Designing an antibody against a HigB family toxin

The target is a bacterial type II toxin-antitoxin system HigB family toxin: MRIISNRALVEFAQTHPQAQSVLQGWRQVIEKNSFANWAQLKKTFNSVDKVADLAVFDVGGNKYRIIAYIRFEKQILYIKAVLTHSEYDKGAWKS

The starting antibody Fv, numbered sequentially along each chain, is: VH: EVKLVESGGGLVKPGGSLKLSCAASGFSVEGLDMSWIRQTPEKRLEWVATITGALIKTYYPDSVKGRFTISKDNARNTLYLQMSSLRSGDTALYYCTRESDRYYGPDVWGQGTTVTVSS VL: DVLMTQTPLSLPVSLGDQASISCRSSQSLVDVFGDQGLEWYLQKPGQSPKLLIYKGSDRASGVPDRFSGSGSGTDFTLKISRVEAEDLGVYYCFQGVQKPYTFGSGTKLEIK

All structures and binding effects here are computed from modelled interfaces, and none is measured.

Heavy-chain Gly31, in CDR-H1, has no steady contact with the target. What does G31F do? The mutant is predicted to bind better and becomes the parent sequence. Phe31 rests against target Tyr69 and Tyr78, probably covering an aromatic patch that glycine leaves bare. Heavy-chain Asp33 also gains a salt bridge with target Arg7.

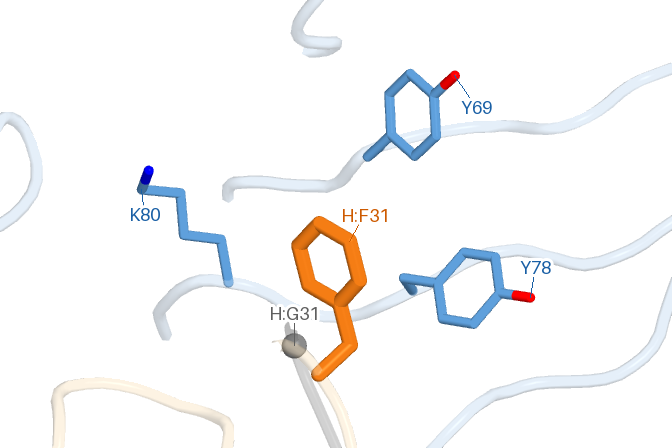
Heavy-chain G31F near target Tyr69, Tyr78 and Lys80, with the old side chain gray, the new one orange and target residues blue. Each close-up shows one of several predicted models, with close polar atoms joined by dashes; only those that persist from model to model count as bonds in the text.

Heavy-chain Leu55 forms a backbone hydrogen bond with target Lys80 and touches Ala81, while light-chain Tyr101 joins heavy-chain Asp33 in holding target Arg7. How does heavy-chain D33A/L55I with light-chain Y101H fare? It ranks worse and is dropped. The Asp33 salt bridge and the bond to Lys80 disappear, and His101 only grazes Arg7. Any of these losses could be responsible.

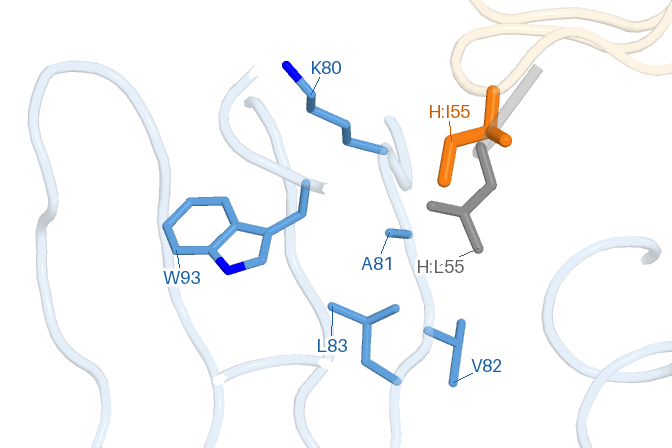
Heavy-chain L55I near target Lys80, Ala81 and Trp93.

In CDR-H3, heavy-chain Tyr104 lies against target Arg7 and bonds to it through its own backbone. What happens with Y104L? Predicted affinity is about the same, and the parent sequence stays. Leucine keeps both interactions, suggesting that the aromatic ring is dispensable.

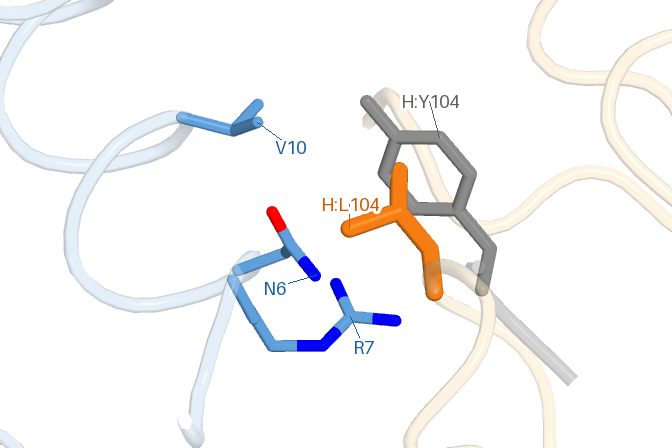
Heavy-chain Y104L near target Asn6, Arg7 and Val10.

Heavy-chain Glu99 forms a salt bridge with target Arg7. What is the effect of shortening it with E99D? The substitution is predicted to be advantageous and is carried forward. Asp99 keeps the bridge, and heavy-chain Asp33 now lies against Arg7 and hydrogen-bonds to target Ser5, although some backbone bonds elsewhere are lost. The shorter acid may let Arg7 settle better between the carboxylates.

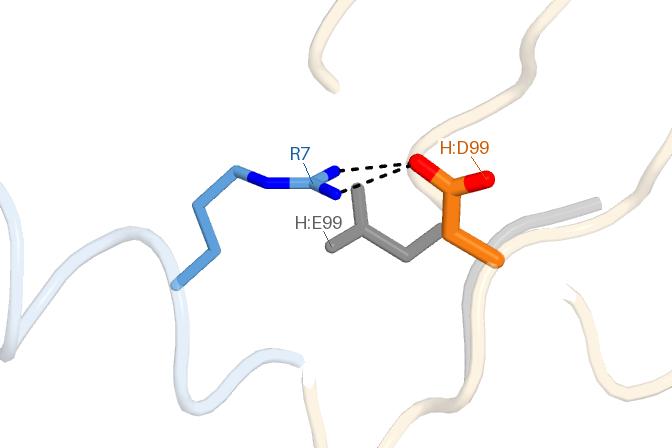
Heavy-chain E99D beside target Arg7.

Heavy-chain Leu32 touches Ile4 on a target strand. How does L32Y compare? Predicted affinity is higher, so this becomes the parent sequence. Tyr32 contacts both Ile4 and target Tyr78, and its broad ring probably extends the coverage begun by Phe31.

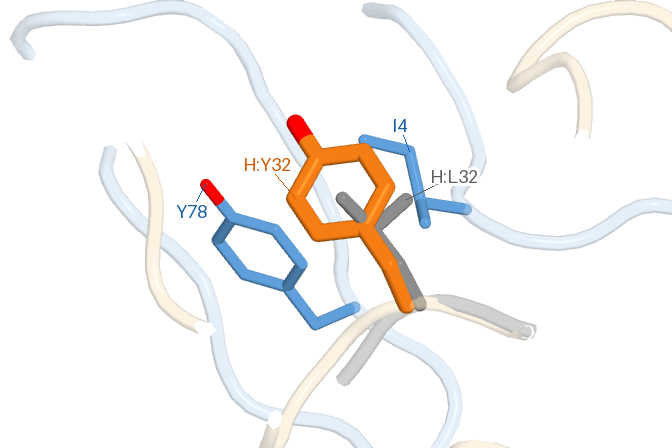
Heavy-chain L32Y near target Ile4 and Tyr78.

Light-chain Lys99, in CDR-L3, pairs with Glu11 on a target helix. What follows from K99Y? The mutant is predicted to bind worse and is set aside. Tyrosine finds no lasting contact, and heavy-chain Tyr59 also loses touch with Glu11. This acidic site appears to prefer a positive partner.

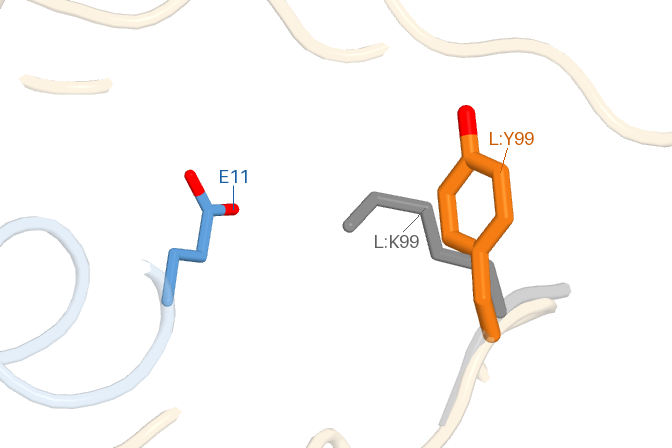
Light-chain K99Y beside target Glu11.

Heavy-chain Gly105 makes no consistent contact. Does G105E change anything? It ranks about level with the parent sequence, which is retained. Glu105 does not engage the target either, and contacts gained and lost elsewhere may cancel out.

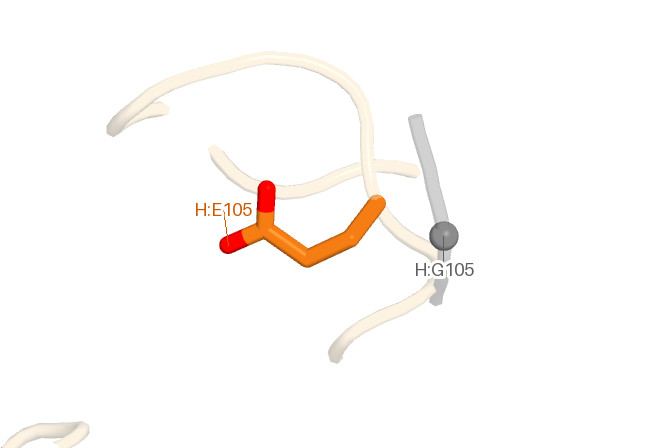
Heavy-chain G105E, with no target residue close enough to draw.

Heavy-chain Ile56, in CDR-H2, also lacks a steady partner on the target. What comes of I56G? It is predicted to be tolerated without a gain, leaving the parent sequence unchanged. Glycine likewise stays out of contact, so this side chain seems to contribute little.

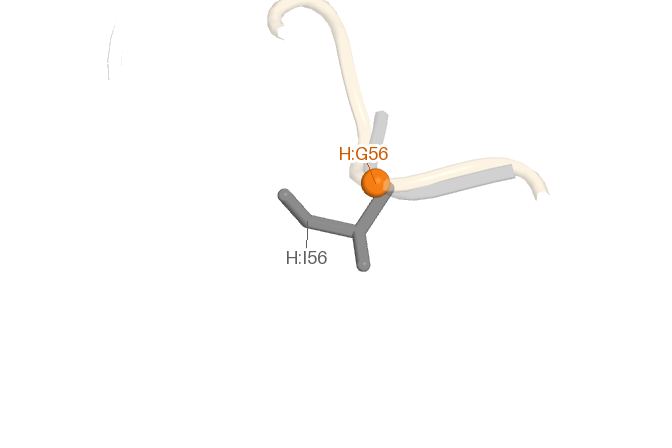
Heavy-chain I56G, with no target residue within drawing range.

Light-chain Phe33, in CDR-L1, nestles among target Leu9, Val10, Ala13, Gln20, Leu23, Gln24 and Arg27. How does F33R perform? Predicted affinity is far lower, and the mutant is discarded. Arg33 packs only against Val10 and Gln24 and brings positive charge near Arg27. Poor filling of this largely nonpolar pocket between helices, together with repulsion, is the likely cause.

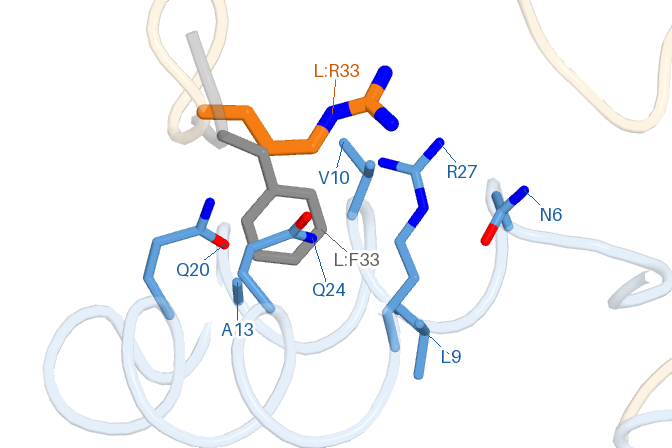
Light-chain F33R among target Leu9, Val10, Ala13, Gln24 and Arg27.

Heavy-chain Ala54 sits against target Ile79 and Lys80. What does A54V do there? It ranks far worse, so alanine stays. Valine touches the same residues, but neighboring Leu55 loses its backbone hydrogen bond with Lys80. The branched side chain probably pushes the loop away from the target strand.

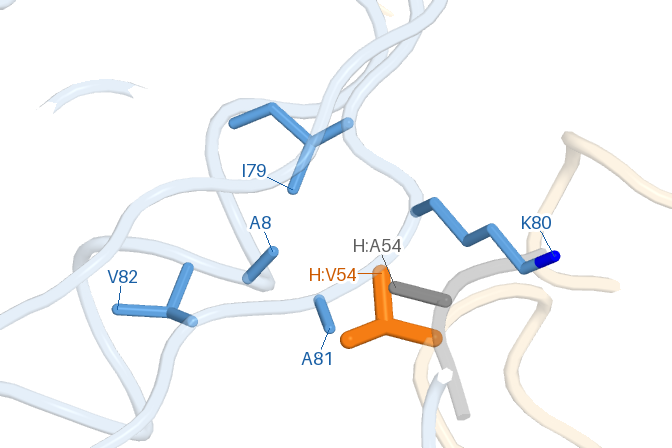
Heavy-chain A54V near target Ile79, Lys80 and Ala81.

Heavy-chain Tyr104 now touches target Val10 and keeps its backbone bond to Arg7, while heavy-chain Ile56 and Gly105 remain unengaged. What about I56G/Y104P/G105E? The combination is predicted to bind better and becomes the parent sequence. Gly56 and Pro104 make no steady contact, but Glu105 replaces heavy-chain Asp101 as the salt-bridge partner of target Arg2, and heavy-chain Arg102 reaches target Asn6 and Arg27, despite the latter's like charge. Proline may reshape CDR-H3 so that the glutamate becomes useful. I56G and G105E were each neutral alone, but Y104P is never tested separately, so the credit belongs to the set.

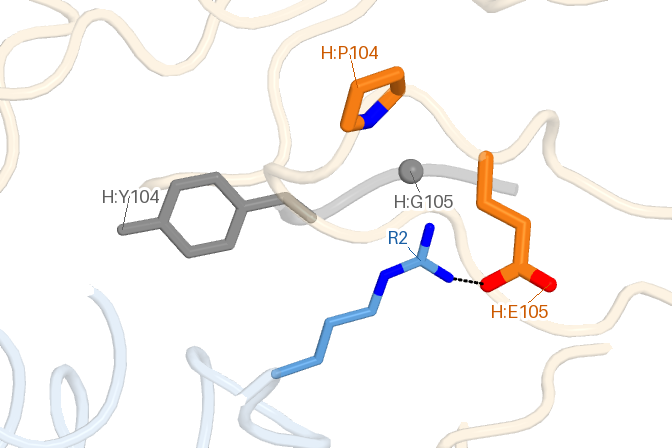
Heavy-chain Y104P and G105E near target Arg2, with the old binder laid onto the new pose.

Besides its backbone bond with target Lys80, heavy-chain Leu55 contacts Ala81 and Trp93. How does L55W turn out? The substitution is predicted to be damaging and is not kept. Tryptophan preserves all these interactions and adds target Ala92, so the contacts do not explain the decline.

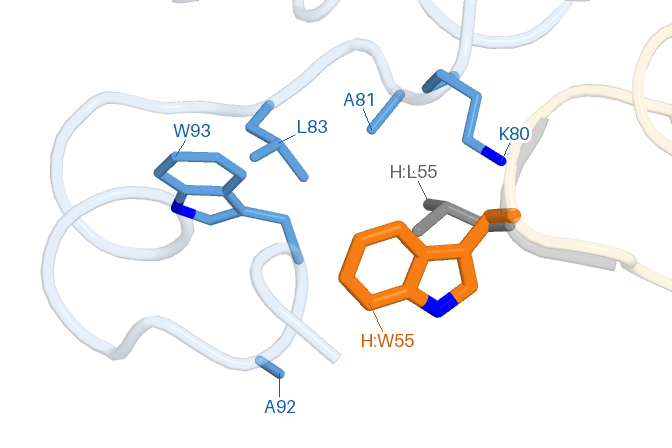
Heavy-chain L55W near target Lys80, Ala81, Ala92 and Trp93.

Heavy-chain Tyr32 covers target Ile4 and Tyr78, light-chain Phe33 fills the helical pocket, and light-chain Tyr101 hydrogen-bonds to target Arg7. What results from heavy-chain Y32L with light-chain F33V/Y101Q? The mutant ranks far worse and is rejected. Its placement on the target is too uncertain to read contacts from. Removing aromatic rings at separate sites plausibly weakens the fit, though their shares cannot be separated.

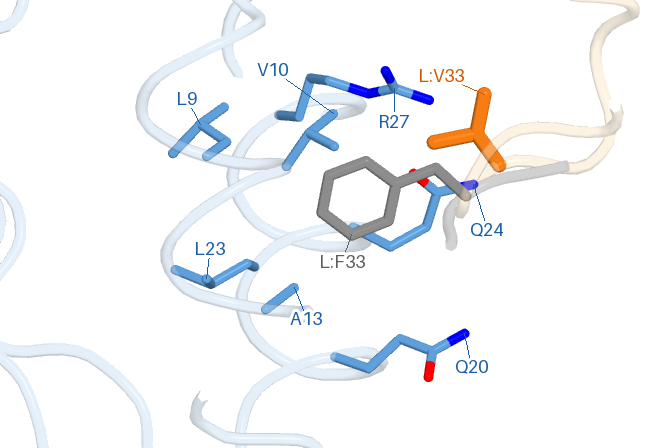
Light-chain F33V near target Leu9, Val10, Leu23 and Arg27, with the mutant laid onto the earlier design's pose.

Heavy-chain Asp33 engages target Ser5 and Arg7, heavy-chain Leu55 holds the strand at Lys80, and light-chain Tyr101 bonds to Arg7. How does heavy-chain D33N/L55F with light-chain Y101L rank? It is predicted to bind far worse, and the parent sequence stands. No reliable binding arrangement emerges. Losing both a charge and a hydroxyl beside Arg7 may matter, but L55F could also contribute.

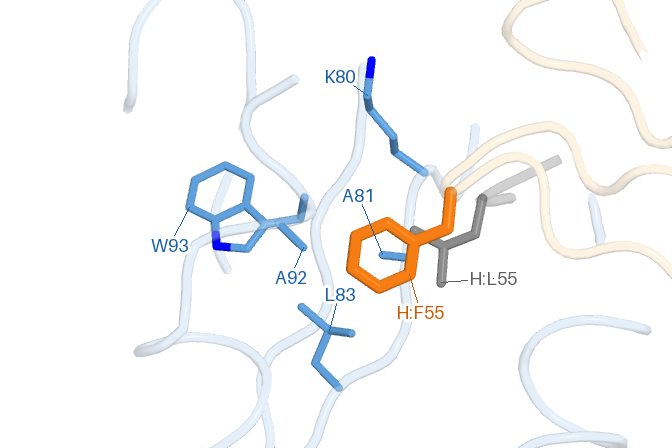
Heavy-chain L55F near target Lys80, Ala81 and Trp93.

Heavy-chain Arg102 touches target Asn6 and Arg27 and forms a salt bridge with Glu31, while light-chain Lys99 and Tyr101 hold target Glu11 and Arg7. What does heavy-chain R102Y with light-chain K99S/Y101L bring? Predicted affinity falls sharply, and none of these substitutions is adopted. The modelled complex is unreliable. Giving up the partners of both glutamates along with the bond to Arg7 is a plausible collective cause.

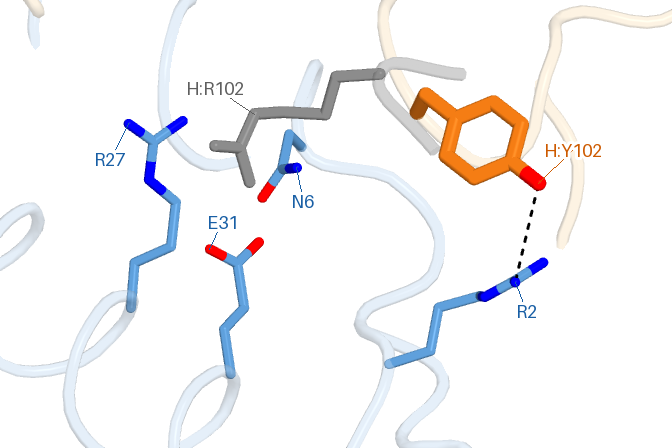
Heavy-chain R102Y near target Asn6, Arg27 and Glu31.

Heavy-chain Tyr103 lies against target Arg2, Ile3 and Glu31, hydrogen-bonding to Glu31 and the Ile3 backbone. What is the effect of Y103I? Predicted binding is essentially unchanged, and the parent sequence is kept. Isoleucine retains only the Arg2 contact, so the tyrosine's hydrogen bonds may add little net benefit.

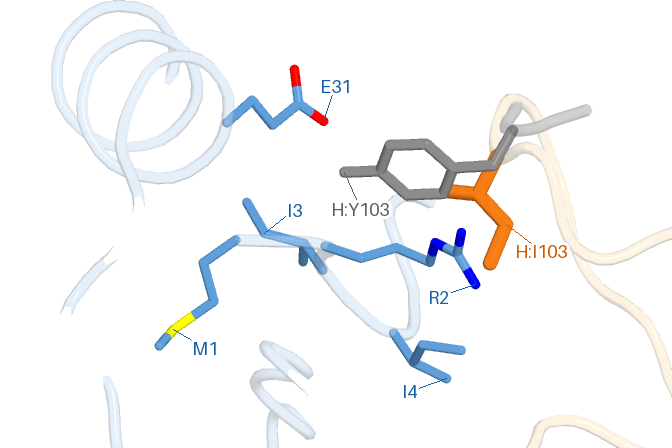
Heavy-chain Y103I near target Arg2, Ile3 and Glu31.

The best design overall carries heavy-chain G31F/L32Y/I56G/E99D/Y104P/G105E and the original light chain. It ranks far better than the start, with a confidently predicted interface.

Its sequence is: VH: EVKLVESGGGLVKPGGSLKLSCAASGFSVEFYDMSWIRQTPEKRLEWVATITGALGKTYYPDSVKGRFTISKDNARNTLYLQMSSLRSGDTALYYCTRDSDRYPEPDVWGQGTTVTVSS VL: DVLMTQTPLSLPVSLGDQASISCRSSQSLVDVFGDQGLEWYLQKPGQSPKLLIYKGSDRASGVPDRFSGSGSGTDFTLKISRVEAEDLGVYYCFQGVQKPYTFGSGTKLEIK

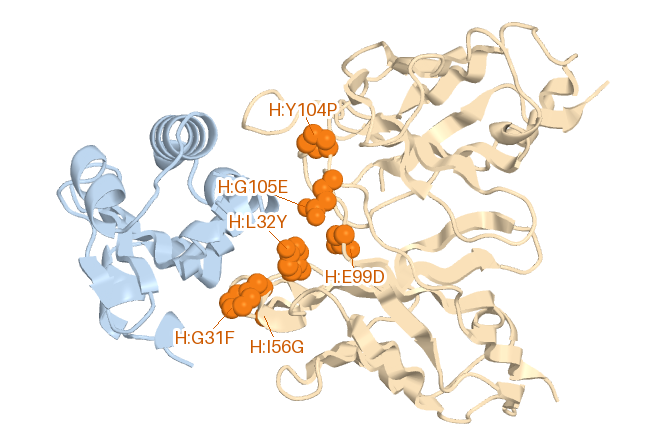
The final complex, with the target pale blue, the binder pale orange and side chains that differ from the start as orange spheres.

On this target, the predictions favor aromatic rings at heavy-chain 31 and 32 over target Ile4, Tyr69 and Tyr78, and phenylalanine at light-chain 33 in the helical pocket. They favor a small residue at heavy-chain 54 and leucine at 55, with the backbone bonded to target Lys80.

They also favor complementary charges: aspartate at heavy-chain 99 for target Arg7, and lysine at light-chain 99 for target Glu11. Heavy-chain Asp33 and light-chain Tyr101 at Arg7, and heavy-chain Arg102 at Glu31, look worth keeping, although they are changed only in combinations. Heavy-chain Glu105 reaches target Arg2 when introduced with Gly56 and Pro104, while heavy-chain 56, 103 and 104 tolerate some variation.

The changes the predictions disfavor are positive charge in the pocket beside target Arg27, extra bulk at heavy-chain 54 or 55, and stripping the polar partners from target Arg7 and Glu11.